An exposed protein surface poses a mixed chemical problem: a binder has to cover greasy patches while giving nearby charges and backbone groups acceptable substitutes for water. Here that surface belongs to an antibiotic biosynthesis monooxygenase from Aliikangiella, and it combines a helix rich in charged side chains with a strand and its adjoining loop. All structures and effects on binding below are computed estimates, and none has been tested at the bench.

Target sequence: MIRVIIERQINDGCFHDYLDLIRRARKQATAIDGFIAGELLHEKSNENHAVIISSWENCESWESWLNSEERKAVMSDMRPLLENDEKITVLESSQLLS

Starting 68-residue minibinder: MYEIRVYLFRTKLGYVNVMAVRIDENGRALDVVYQATEKIENKEDFERLVKKLEEKFGLELDVDEENQ

Computed backbone of the complex, before any changes:
Amino acid sequence: MIRVIIERQINDGCFHDYLDLIRRARKQATAIDGFIAGELLHEKSNENHAVIISSWENCESWESWLNSEERKAVMSDMRPLLENDEKITVLESSQLLS
Amino acid sequence: MYEIRVYLFRTKLGYVNVMAVRIDENGRALDVVYQATEKIENKEDFERLVKKLEEKFGLELDVDEENQ
């Protein structure tokens, strides 16, 4: 299982349109083999700094969604709502061996 | 001036992603008021999830995936 962190800076007044796109993206990502979960978060002191924490079975499943035509279409509609390009961080569990 | 709509997104791995959204009279999303992910292995697990959500929001739920 991996985590993927997505950070976005949303333009003022665009949150409701962003949320509608996130619901669309969630429905589409759910159809990808290996999608587990997504959670929408915002920085407490900067609500336009939106964060998604998602869980995927493996990197291949995440890349399948990342490169899908469905995601490309959602991102095309989303880009005008953002100040800049999103930042994606792919994380794996830290495991300490003793 | 708003209603709570609960969306359930079932994954191919048997997880259900729950998103409860405050919706205005035009169907526009105002904010997300609840999120959870639960492993659903059978019908009883799903019924328990729905009952928990109905109790939490005080409503009969409309599962809005492809429901008309």

The binder meets this site mainly through three strands and their loops. Each candidate makes one swap in the current lead, which is initially the starting design, and is judged against it.

## Candidate 1: N42S

Binder Asn42 sits in a loop and has no lasting contact with the target. The affinity prediction for N42S comes back flat, so the lead stays. Serine makes no steady contact either, and although binder Lys12 stops packing against target Ala31, that loss appears to cost little.

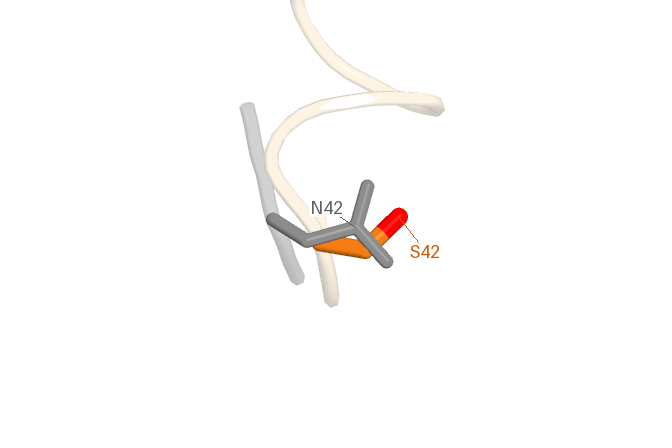
N42S, with no target residue near enough to draw; close-ups show the old side chain in gray, the new in orange and target residues in blue. Each close-up shows one of several predicted models, with close polar atoms joined by dashes; the discussion ignores those that don't recur across predictions.

## Candidate 2: K12L

Binder Lys12, in a loop, packs against target Ala31 and Asp33, hydrogen-bonds to the Ala31 backbone and forms a salt bridge with Asp33. K12L is predicted to leave the binder holding on far less tightly. No reliable bound structure emerges. Leucine can supply neither the charge nor the side-chain hydrogen bond, which plausibly explains the drop.

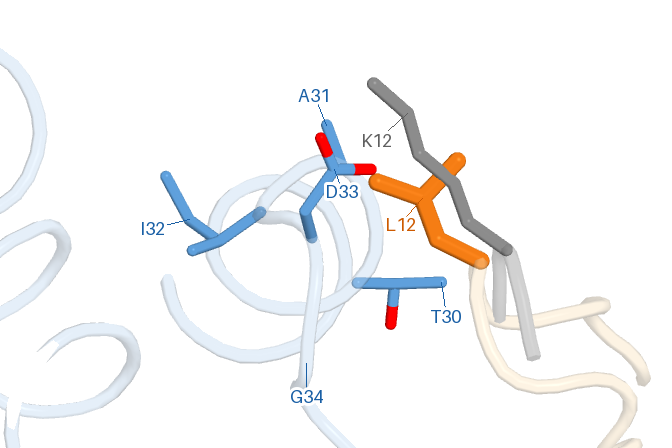
K12L laid onto the earlier design's pose, beside target Ala31 and Asp33.

## Candidate 3: Q35H

On the third strand, binder Gln35 lies against target Glu39 and Leu40 and hydrogen-bonds to the Leu40 backbone. From what the model says, Q35H likely diminishes binding sharply. The binder's placement becomes uncertain. Histidine can form hydrogen bonds, but its rigid ring may not reach where glutamine's flexible amide does.

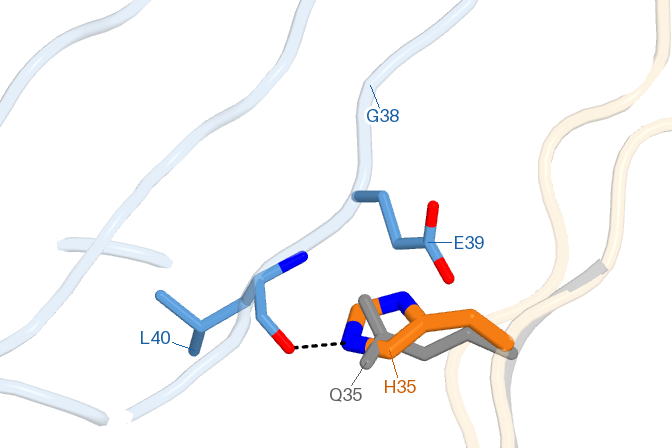
Q35H with target Gly38, Glu39 and Leu40.

## Candidate 4: E65V

Binder Glu65, in a loop near the chain's end, has no steady partner on the target. When you put E65V into the binder, predicted affinity holds, and the lead is unchanged. Valine finds no partner either, which probably explains the tolerance. Binder Lys12 again loses its packing on target Ala31.

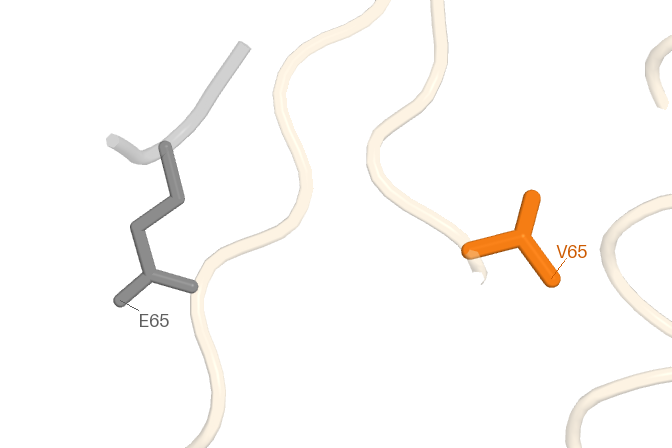
E65V, with the old binder laid onto the new pose and no target residue close enough to draw.

## Candidate 5: I23R

Binder Ile23, on the second strand, makes no consistent target contact. The affinity prediction for I23R goes up, and this becomes the current lead. The long arginine reaches target Asp20 and forms a salt bridge. It also approaches the target's own Arg23, but the attraction apparently outweighs the repulsion between like charges.

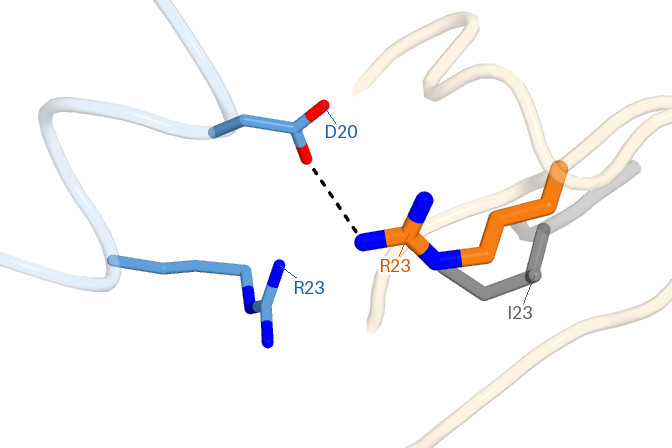
I23R with target Asp20 and Arg23.

## Candidate 6: L30K

Binder Leu30, on the third strand, only grazes target Phe15, His16 and Leu19. L30K probably leaves binding about as tight in the model, and is not kept. Lysine still brushes Phe15 and Leu19. Such glancing contacts likely contribute too little for the change in chemistry to matter.

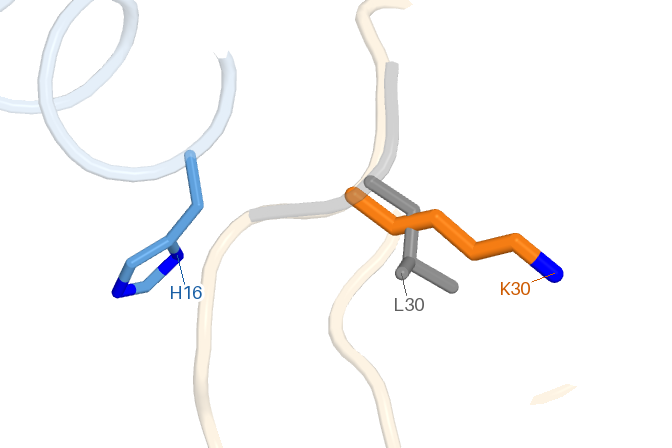
L30K with target His16.

## Candidate 7: Y15I

Binder Tyr15, on the second strand, packs against target Ile36. According to the model, Y15I likely weakens binding a great deal. No dependable complex is predicted. Isoleucine is hydrophobic and suits a strand, so the missing ingredient may be the reach and broad face of the aromatic ring.

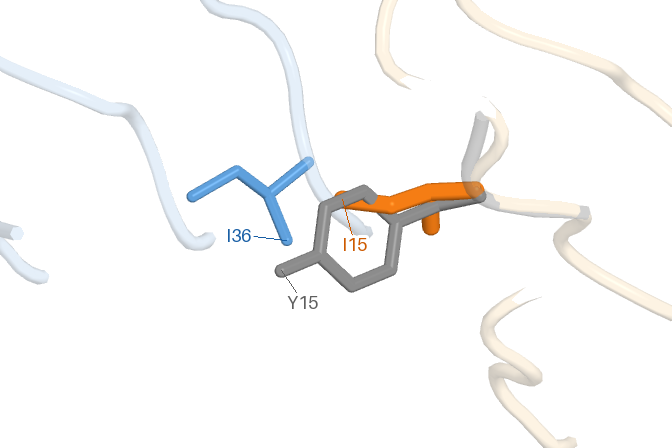
Y15I laid onto the earlier design's pose, beside target Ile36.

## Candidate 8: F9M

Binder Phe9, on the first strand, rests on target Arg26 and Lys27. With F9M in the binder, predicted affinity falls steeply. The model cannot settle on a bound arrangement. Arginine and lysine have long hydrocarbon stems that a flat ring can cover, and slender, flexible methionine may cover them poorly.

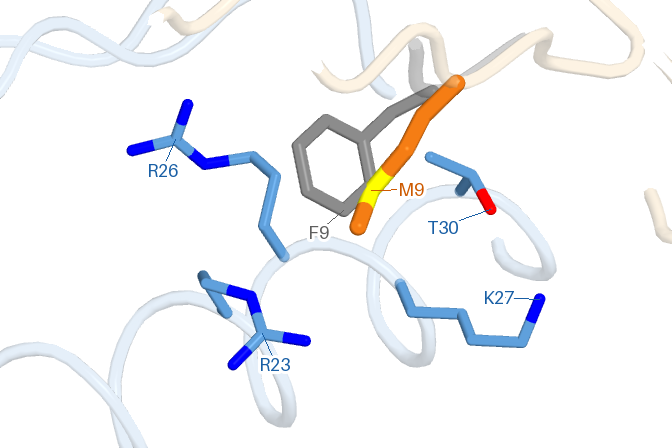
F9M laid onto the earlier design's pose, with target Arg23, Arg26, Lys27 and Thr30.

## Candidate 9: Y7K

Binder Tyr7, on the same strand, packs against target Arg23. The affinity prediction for Y7K is far down, with no trustworthy docking. An aromatic ring is a good neighbor for arginine, whereas lysine would bring another positive charge to an already basic patch. Lost packing and repulsion could both contribute.

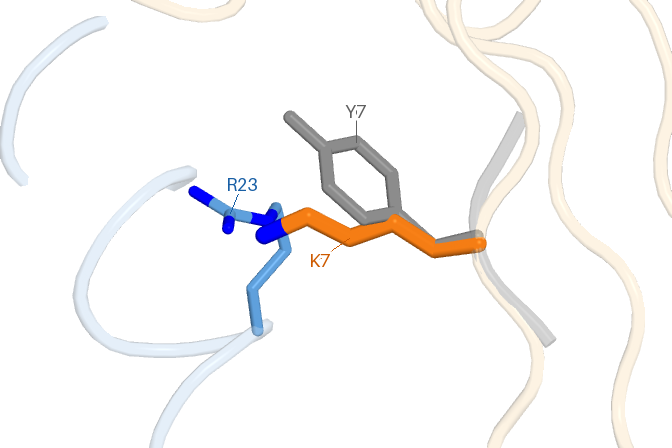
Y7K laid onto the earlier design's pose, beside target Arg23.

## Candidate 10: T11W

Binder Thr11, also on the first strand, packs against target Phe35. T11W is expected to leave the binder much less tightly bound. The complex is no longer modeled with confidence. Threonine is compact, and tryptophan's double ring probably needs more room than this spot offers.

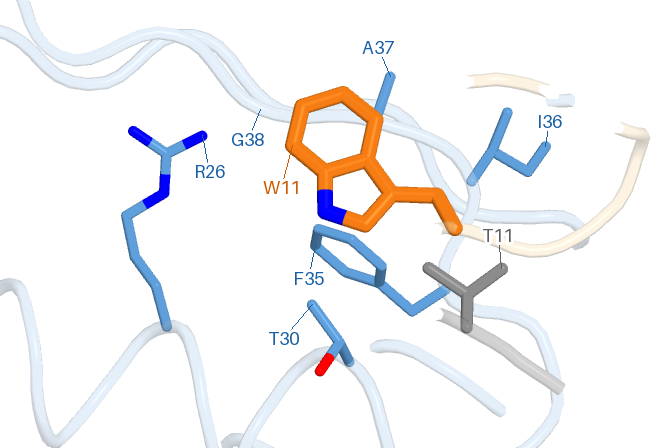
T11W with target Arg26, Thr30, Phe35 and Ile36.

## Candidate 11: L13D

Binder Leu13 reaches from a loop to target Gly34, Ile36 and Glu57. From what the model says, L13D likely reduces binding greatly. There is no convincing pose to inspect. Aspartate would remove hydrophobic cover from Ile36 and put a negative charge near Glu57, either of which could hurt.

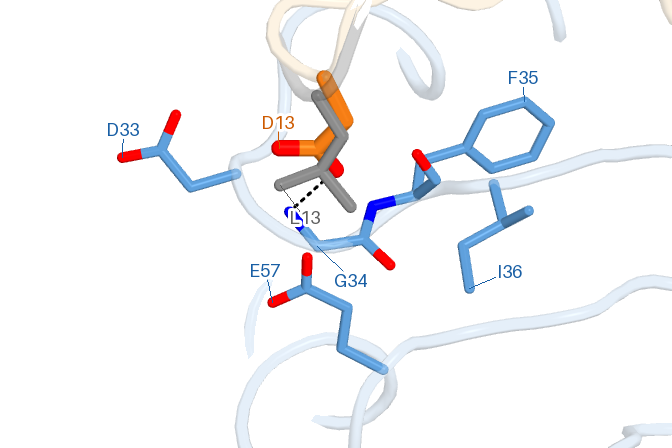
L13D with target Gly34, Ile36 and Glu57.

## Candidate 12: K12Q

In the current lead, binder Lys12 still pairs with target Asp33 and hydrogen-bonds to the Ala31 backbone. When you put in K12Q, predicted affinity falls, though less drastically than with leucine. Glutamine packs on Asp33 but makes neither polar interaction. Elsewhere, binder Met19 gains packing on target Arg23, while binder Asn17 loses packing on target Ala37. Together, the two swaps suggest that polarity helps here and positive charge helps more.

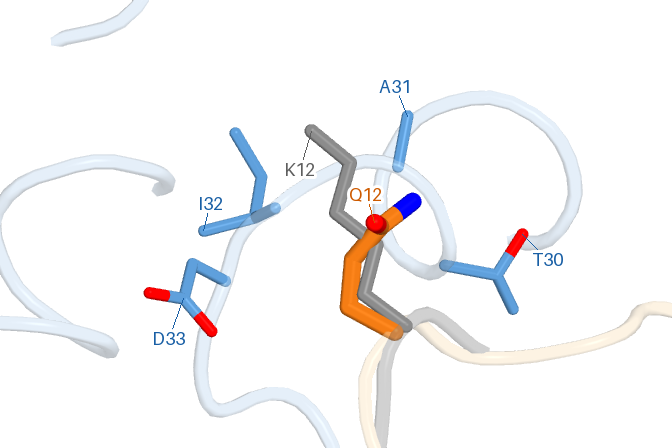
K12Q with target Ala31 and Asp33.

## Candidate 13: Q35T

This swap returns to binder Gln35, with its packing on target Glu39 and Leu40 and its hydrogen bond to the latter's backbone. The affinity prediction for Q35T drops heavily, and the bound geometry is unresolved. Threonine is polar but short. Taken with histidine, it suggests that this contact needs glutamine's particular length and shape.

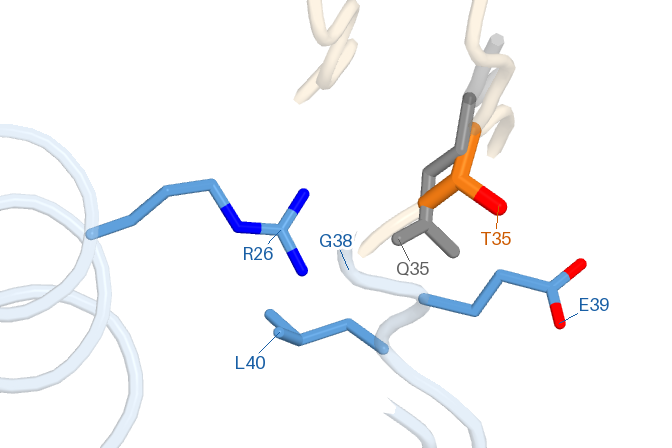
Q35T with target Gly38, Glu39 and Leu40.

## Candidate 14: R10H

Binder Arg10, on the first strand, makes only marginal contact with target Thr30. R10H probably leaves binding far weaker, by the model's estimate. No credible complex results, and so faint a contact does not explain so large an effect.

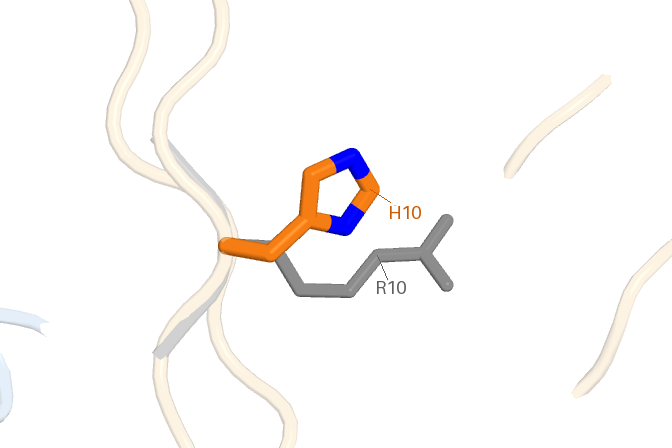
R10H laid onto the earlier design's pose, with no target residue close enough to draw.

## Candidate 15: R10Y

The same binder arginine, just skimming target Thr30, now becomes tyrosine. The model says R10Y likely diminishes binding severely, again without a reliable pose. Both replacements trade a long, charged side chain for a ring. Arg10 may help hold the binder's own structure, though the interface contacts cannot establish that.

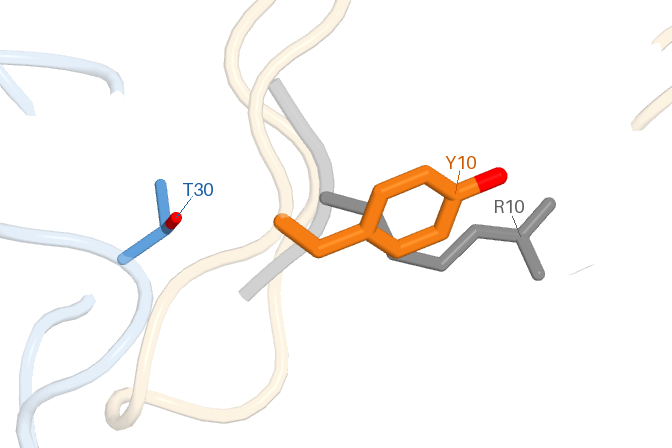
R10Y laid onto the earlier design's pose, beside target Thr30.

## Candidate 16: L13P

Binder Leu13, lying against target Gly34, Ile36 and Glu57, is changed again. With L13P in place, predicted affinity plunges and the binder's position is left in doubt. Proline adds no charge, but it restricts the loop's backbone. Like aspartate, it lacks leucine's hydrophobic reach, the simplest explanation covering both results.

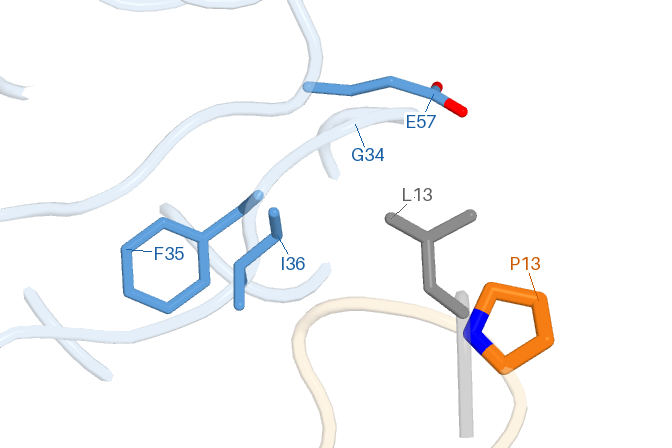
L13P laid onto the earlier design's pose, with target Gly34, Ile36 and Glu57.

## Candidate 17: F9W

Here binder Phe9, packed on target Arg26 and Lys27, becomes a larger aromatic. The affinity prediction for F9W is down, though less than for methionine. Tryptophan keeps both contacts and adds target Arg23 and Thr30. Binder Thr11 gains packing on target Ile36, but binder Asn17 loses it on target Ala37. A ring seems to suit this position, yet a bigger one may disturb the neighboring fit: touching more need not mean fitting better.

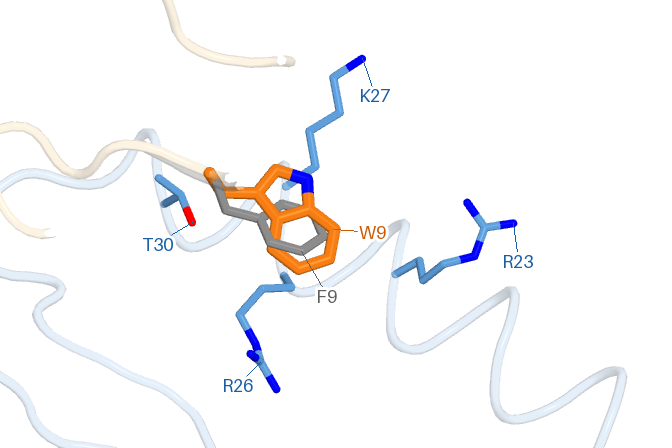
F9W with target Arg23, Arg26, Lys27 and Thr30.

## Candidate 18: V21M

Binder Val21, on the second strand, has no persistent contact with the target. V21M is predicted to leave the binder gripping more tightly, and it joins I23R in the current lead. Methionine packs against target Leu19, so its extra length probably buries hydrophobic surface that valine cannot reach. The gain comes despite binder Lys12 losing its packing on target Ala31.

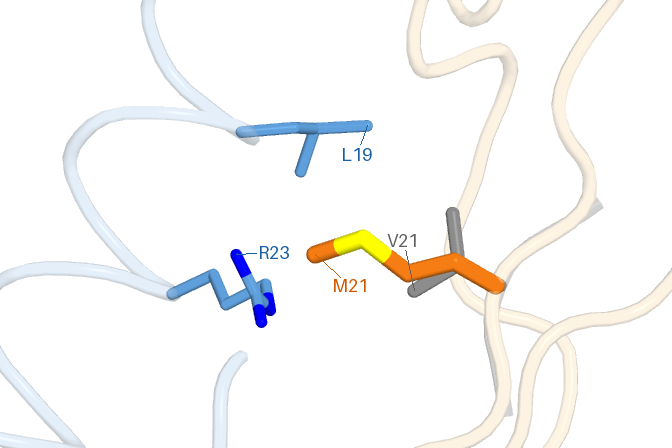
V21M with target Leu19 and Arg23.

## Candidate 19: K43E

Binder Lys43 sits in the binder's first helix, with no steady target contact. From what the model says, K43E likely enhances binding, and it is carried forward. Glutamate has no steady contact either. Binder Phe9 gains packing on target Arg23 and loses it on Thr30, and binder Lys12 regains target Ala31. These shifts do not clearly explain the gain; long-range attraction to the basic patch or a steadier binder helix are only possibilities.

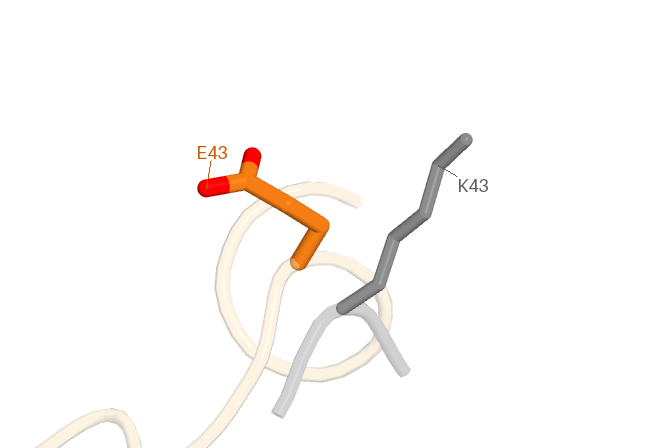
K43E, with no target residue close enough to draw.

## What the target asks of a binder

The best design carries V21M+I23R+K43E. Its interface is confidently modeled, and its predicted binding is far better than that of the start.

Final sequence: MYEIRVYLFRTKLGYVNVMAMRRDENGRALDVVYQATEKIENEEDFERLVKKLEEKFGLELDVDEENQ

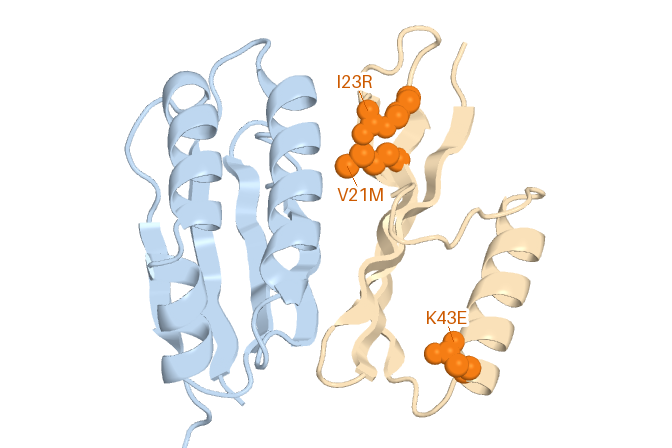
The whole final complex, with the target in pale blue, the binder in pale orange and the side chains that differ from the start as orange spheres.

Along the target's helix, the predictions favor aromatic rings at binder positions 7 and 9, lying against target Arg23, Arg26 and Lys27, with phenylalanine the best size tried at 9. Around target Gly34, Phe35 and Ile36, they favor compact binder Thr11, hydrophobic Leu13 and aromatic Tyr15. A longer nonpolar side chain at binder position 21 usefully reaches target Leu19.

The favored polar contacts are specific. Binder Lys12 and Arg23 supply positive partners for target Asp33 and Asp20, respectively, and binder Gln35 hydrogen-bonds to the backbone of target Leu40. Binder Asn17 bonds to the backbone of target Ile36 and Gly38, although no swap tests its importance. The model also prefers binder Arg10 and Glu43, for reasons the contacts leave open.

The predictions argue against removing the rings at binder positions 7, 9 and 15, adding bulk at 9 or 11, neutralizing 12, putting aspartate or proline at 13, and replacing Arg10 or Gln35. Binder positions 30, 42 and 65 tolerate the swaps tried. The modeled gains come from leaving established contacts in place and changing positions that had no steady hold on the target.